The binder in this study covers a mostly helical patch on a VapC family toxin, part of a type II toxin-antitoxin system from Alphaproteobacteria. Leucines, a proline and an alanine give the patch some nonpolar surface, with charged and polar side chains alongside. All structures here were modelled, so read every effect on binding as a prediction rather than a measurement.

Target sequence: MRYLLDTHTLVWWLLDDIRLSHKARAAIADADNEILASAVSAFEVTMKHRLGKWPEAQPICAGFIKLITNERFGLLSIQTLHALQAGRLAGEHKDPFDRLLAAQAIHEDLIIVSTGSVFDTFGVQRLW

Starting binder, 84 residues: MSEEEKEEIKEAIEELGKKLFDMSEEELVEFLEAVREKIEKGRGENASAMALLLARFARRLAEGKETPESRKEFVEQLKEILDD

Backbone model:
């Protein structure tokens, strides 16, 4: 299975946070699964940390690429088609990070690992 | 991070590189935790990133997910962070 982690799921995995569901933890830990982290999450985590909204993410901000690489996760770039689709998604949800992650999941045929039910409304398969 | 703290961490990373292939996985995990503790006493963005990298690597090692080659690559990554 090919999974895209939303930003909170990625952070919770790296910090071994109990908020990560049992199903999400099992899917990420399974060596047969391909796990992807998005450049969208790199932007979200560094921006929220700079704004004082996510102080516990500081080590992830400081070592993002090396942490992802050491987990053997794939790094997913943001392409122009992802950005175009994110702007075009139906619905009134305004969070640009969620919209970009949803667009990537659609275009790359990925299941998103997220507690956020908003991804269901964008028509993305979700694991939690 | 003071120059003394930086030098202590550098020495610990160099010792890790020398011992990397001589230790059992259990011994290596314990050694990585000791190095992490020294790094966490330091302050700064590089110290916290190194500490989390060590914690994640130790967990992956205990789960049998690392190879001799990936252990060597990991030590080089730590040296790069310390030099920045």

The binder met the target mainly through its third helix, with further contacts from the following loop and the fourth helix. A script made each trial's changes on the current lead, meaning the best design up to that point.

## Trial 1: A49S + Q77K

With A49S + Q77K in place, the target was predicted to be engaged far worse than by the starting design. Binder A49 had rested against target A62, and binder Q77 had hydrogen-bonded to target N70. Serine brings a hydroxyl to a nonpolar contact, and lysine replaces a neutral amide with a charge. Either could have hurt, but the variant had no reliable binding pose to inspect.

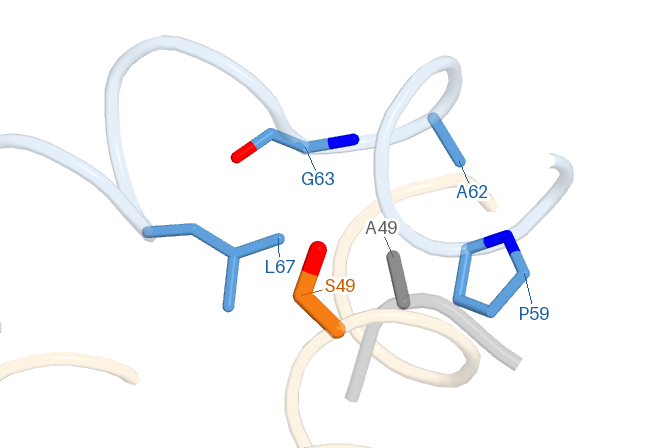
Binder change A49S near target P59, A62, G63 and L67, with the old side chain gray, the new one orange and target residues blue. Here and below, any dashes link polar atoms that lie close in one sampled model; the discussion ignores those that don't recur across predictions.

## Trial 2: E45D + R56A

For predicted binding, E45D + R56A was harmful. Binder E45 had only grazed target Q58 and A62, whereas binder R56 lay against target L14 and formed a salt bridge with target E71. The variant could not be placed with confidence. Alanine lacks arginine's reach and charge, making R56A the likelier cause, though it was not tested alone.

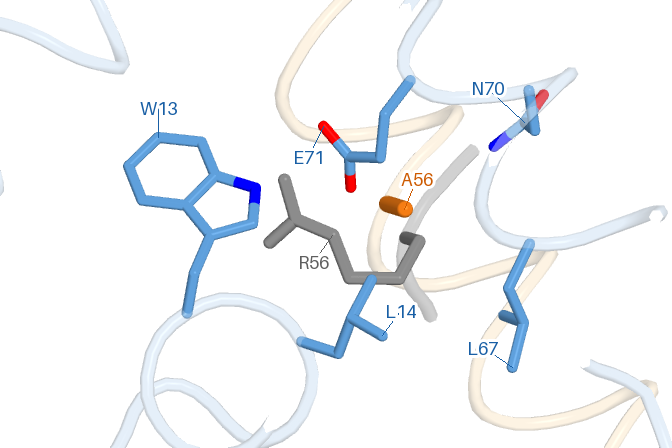
Binder change R56A with target W13, L14, L67, N70 and E71.

## Trial 3: R56E

After R56E, the binder was expected to bind far more loosely, and its position on the target became uncertain. Glutamate would put a negative charge where arginine had paired with target E71. Together with the previous trial, this suggested that the site suits a long, positive side chain.

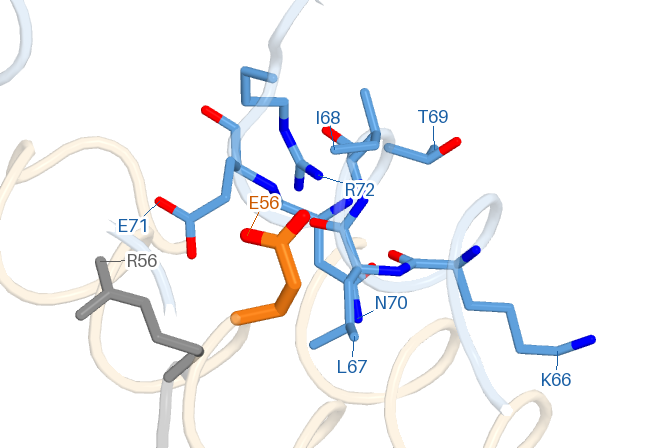
Binder change R56E, laid onto the earlier pose, near target K66, L67, N70, E71 and R72.

## Trial 4: L54I

With L54I in place, modelled engagement of the target improved. Neither side chain made a lasting target contact from this third-helix position, and elsewhere the salt bridge from binder E80 to target K66 disappeared. The contacts did not explain the gain, although isoleucine's different branching may have adjusted packing within the binder. This variant became the current lead.

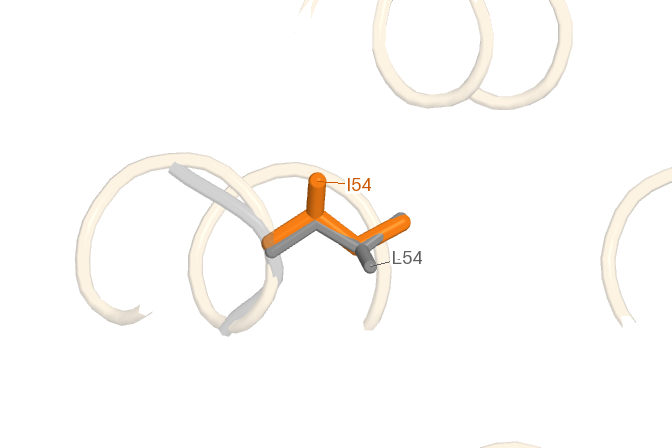
Binder change L54I, with no target residue close enough to draw.

## Trial 5: L61V

For computed binding, L61V was inconsequential. Binder position 61, also in the third helix, had no consistent contact with the target as leucine or as the smaller valine, which may explain the tolerance. The current lead kept its leucine.

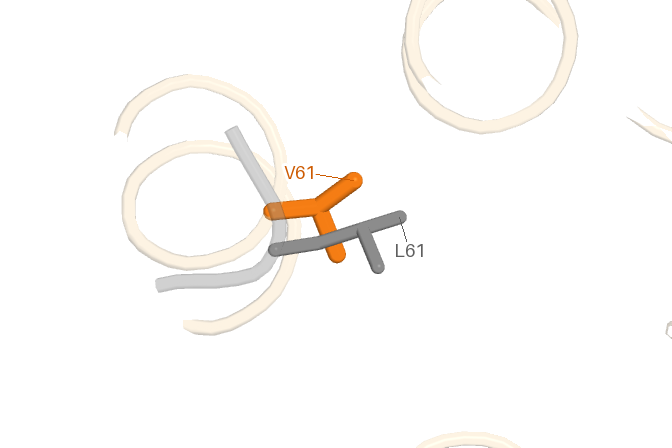
Binder change L61V, with no target residue in drawing range.

## Trial 6: S48A

After S48A, the binder was predicted to bind more loosely. Binder S48 had hydrogen-bonded to target Q58 and leaned on target P59, while alanine touched target A62 instead. Removing the hydroxyl removed the hydrogen bond, and the new nonpolar contact apparently did not make up for it.

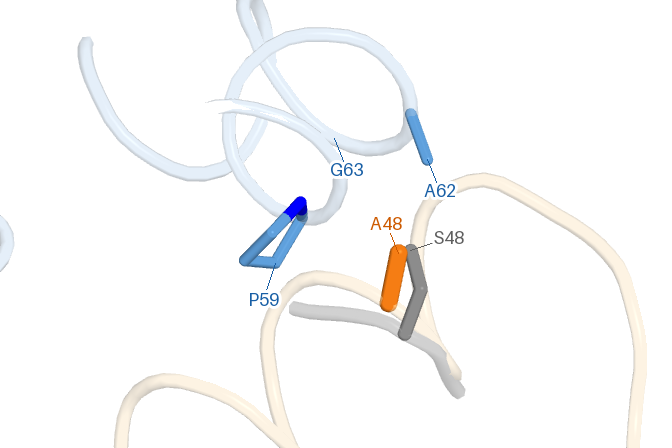
Binder change S48A near target P59, A62 and G63, with the old binder laid onto the new pose.

## Trial 7: R60N

With R60N in place, predicted engagement was far worse than for the current lead. Binder R60 had lain against target E71 and hydrogen-bonded to the backbone of target N70 and E71, despite the like charge of target R72 nearby. No dependable pose emerged for the variant. Asparagine can also donate hydrogen bonds, but it was probably too short to reach that backbone.

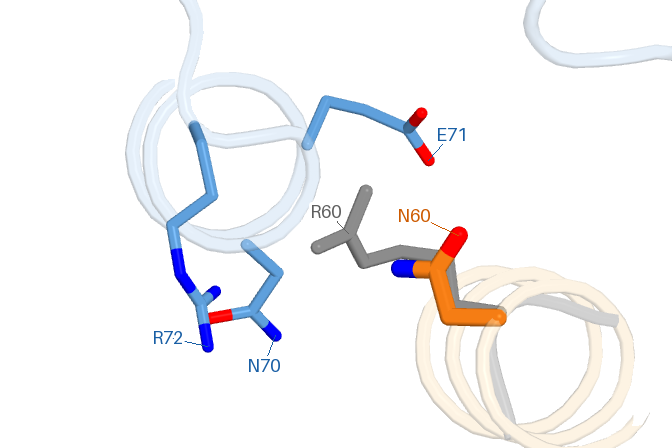
Binder change R60N, laid onto the earlier pose, beside target N70, E71 and R72.

## Trial 8: I81V

I81V made little difference to modelled binding. From the fourth helix, binder I81 sat against target K66, and valine did the same with one carbon fewer. Either branched side chain seemed adequate, and the current lead retained isoleucine.

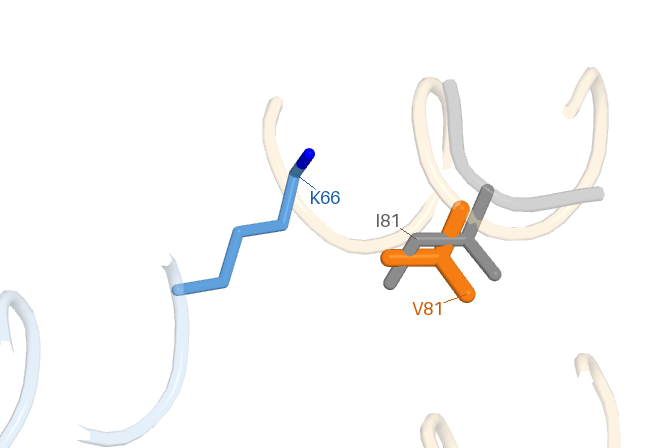
Binder change I81V beside target K66.

## Trial 9: K65D

After K65D, the expected binding was much weaker. Binder K65 had reached from its loop to hydrogen-bond with the backbone of target A29, and the variant had no trustworthy placement. Aspartate is short, negative and unable to donate a hydrogen bond to a backbone carbonyl, any of which might account for the loss.

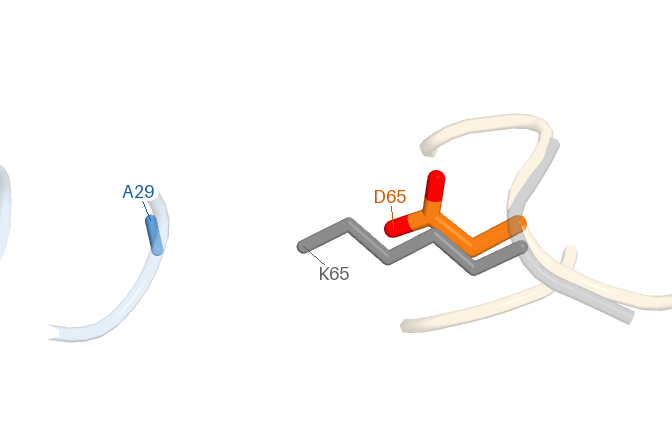
Binder change K65D, laid onto the earlier pose, near target A29.

## Trial 10: L52D + I81L

For predicted binding, L52D + I81L was very harmful. Binder L52 had nestled among target L15, P59 and L67, while binder I81 touched target K66. The new complex was too uncertain to assign contacts. Burying a charge among nonpolar residues is costly, so L52D was the stronger suspect, but I81L could have contributed.

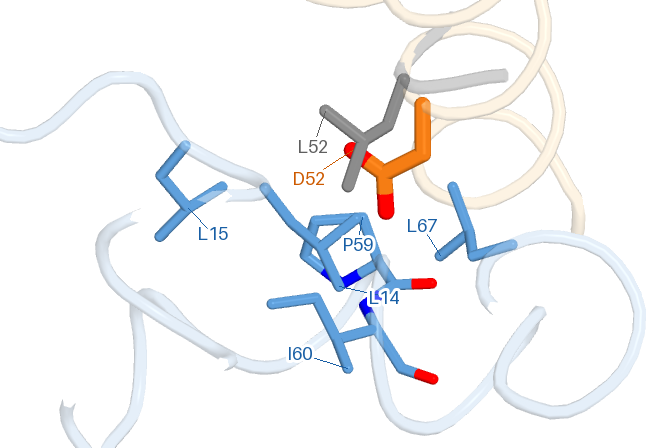
Binder change L52D, laid onto the earlier pose, among target L14, L15, P59, I60 and L67.

## Trial 11: L20M

After L20M, the binder was predicted to bind tighter. This position in the binder's first helix made no persistent target contact before or after, so the contacts offered no explanation. Flexible methionine may have fitted better between the binder's own helices. L20M joined L54I in the current lead.

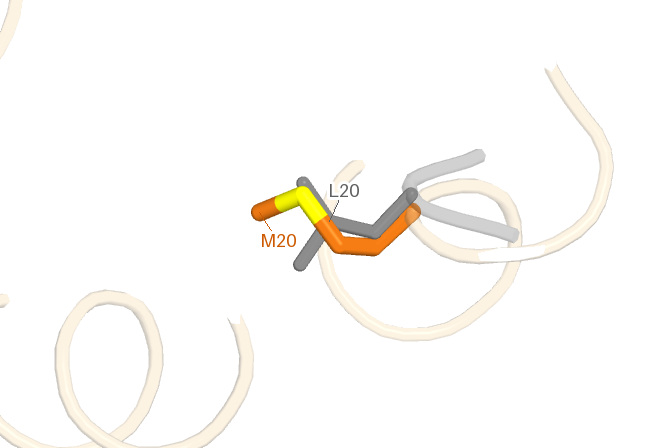
Binder change L20M, with no target residue near enough to show.

## Trial 12: R60L

With R60L in place, the target was engaged far worse in the prediction, and no convincing pose was found. A leucine side chain cannot make the hydrogen bonds that binder R60 had made to the backbone of target N70 and E71. Since both a shorter polar residue and a nonpolar one had fared badly, the position seemed to need length and hydrogen-bond donors together.

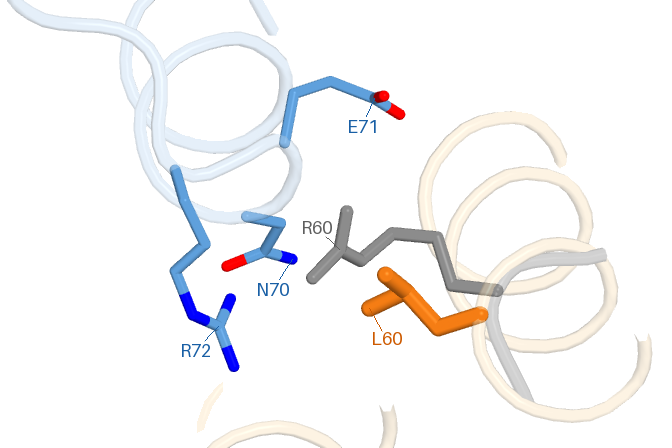
Binder change R60L, laid onto the earlier pose, beside target N70, E71 and R72.

## Trial 13: L52I + L53Q

L52I + L53Q did great harm to computed binding. In the current lead, binder L52 contacted target L15, P59 and L67, and binder L53 contacted target K66 and L67. The variant's binding mode was unclear. Isoleucine keeps the nonpolar character but alters the shape, while glutamine adds polarity beside a target leucine. This trial could not separate the two effects.

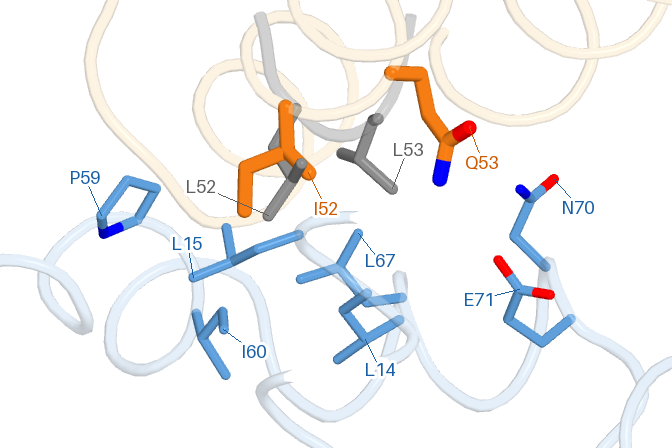
Binder changes L52I + L53Q with target L14, L15, P59, I60, L67, N70 and E71.

## Trial 14: A12L + E73R

After A12L + E73R, the binder was expected to bind tighter. Neither binder position, 12 in the first helix or 73 in the fourth, held a stable target contact in either design. Leucine may have added internal packing, and arginine may have shifted the charge balance favorably, but the contacts confirmed neither idea. Both changes were carried into the current lead, their separate contributions unknown.

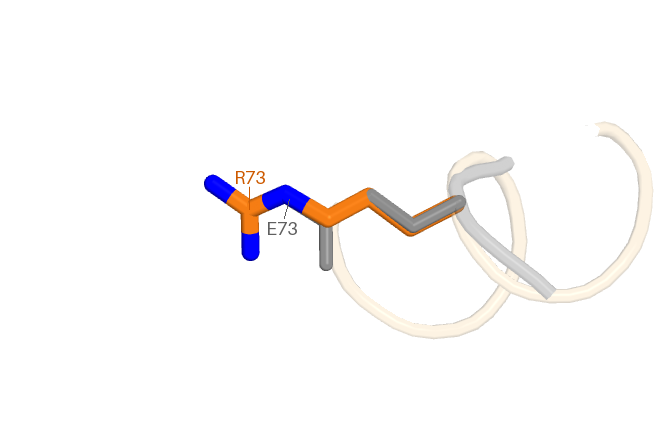
Binder change E73R, with no target residue close enough to draw.

## Trial 15: R59K

With R59K in place, modelled engagement was about as good as for the current lead. Binder R59 formed a salt bridge with target D16, and lysine preserved it. Positive charge seemed to matter more here than the shape of the group carrying it. The change was not kept.

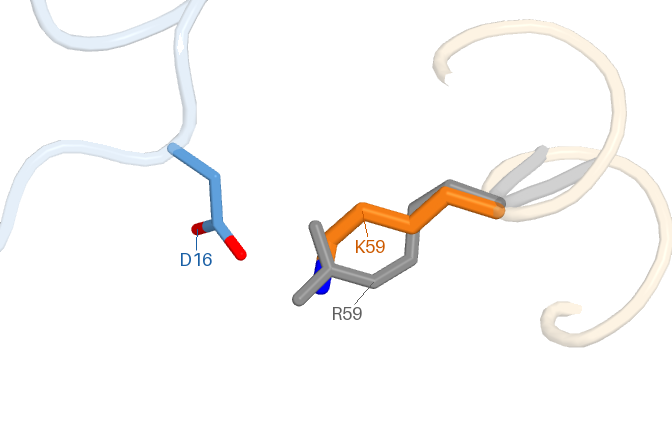
Binder change R59K beside target D16.

## Trial 16: M20L + I54L

For predicted binding, M20L + I54L was very harmful. It restored two of the binder's original leucines while leaving A12L + E73R in place. Neither position contacted the target steadily before or after, so the effect was presumably indirect. The result agreed with the separate gains from L54I and L20M, and both stayed.

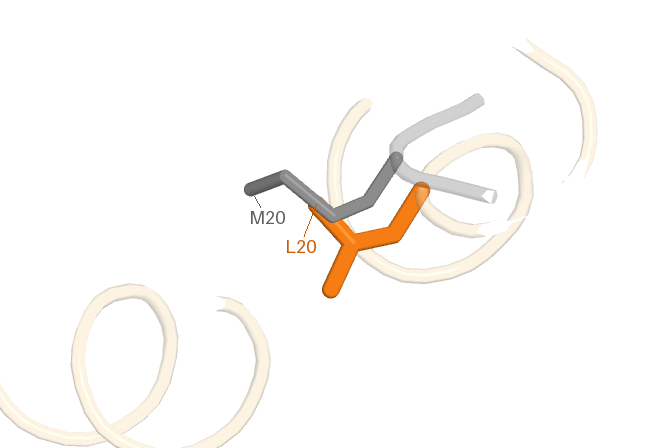
Binder change M20L, with no target residue in drawing range.

## The best design

The best design overall came from trial 14 and carried A12L + L20M + L54I + E73R. Its predicted binding was far better than that of the starting design, and its interface was modelled with confidence, yet none of the changed residues made steady contact with the target.

Final sequence: MSEEEKEEIKELIEELGKKMFDMSEEELVEFLEAVREKIEKGRGENASAMALLIARFARRLAEGKETPESRKRFVEQLKEILDD

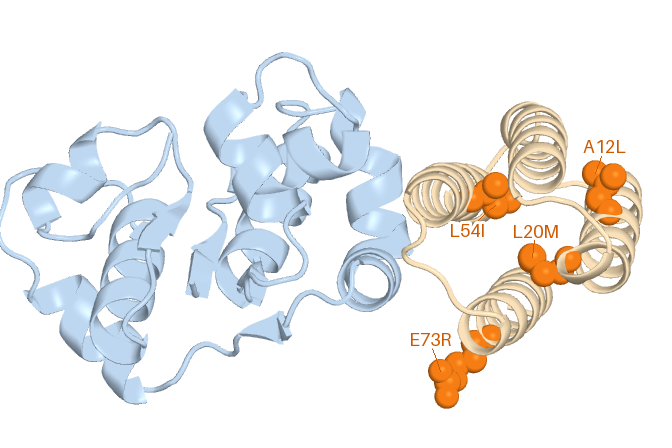
The whole final complex, with the target pale blue, the binder pale orange and the side chains that differ from the start as orange spheres.

## What this target wants

The predictions favor a binder helix that lays nonpolar side chains across target L15, P59, A62 and L67. Alanine at binder position 49 and leucines at 52 and 53 filled that role, although they were only ever changed in paired trials. Beside them, a serine at binder position 48 supplied a hydrogen bond to target Q58.

Around that center, the predictions favor long, positive side chains: binder R56 for target E71, binder R60 for the backbone of target N70 and E71, and binder K65 for the backbone of target A29. Arginine or lysine served at binder position 59 opposite target D16, and isoleucine or valine at binder position 81 against target K66. The final model also paired binder Q77 with target N70 and binder E66 with target R72, though neither was tested alone.

Away from the interface, the predictions favor keeping binder M20, I54 and the pair L12 and R73. They argue against removing the hydroxyl at binder position 48, shortening the arginines at 56 and 60, placing acids at 56 or 65, and, less certainly, introducing polar groups at 49, 52 or 53.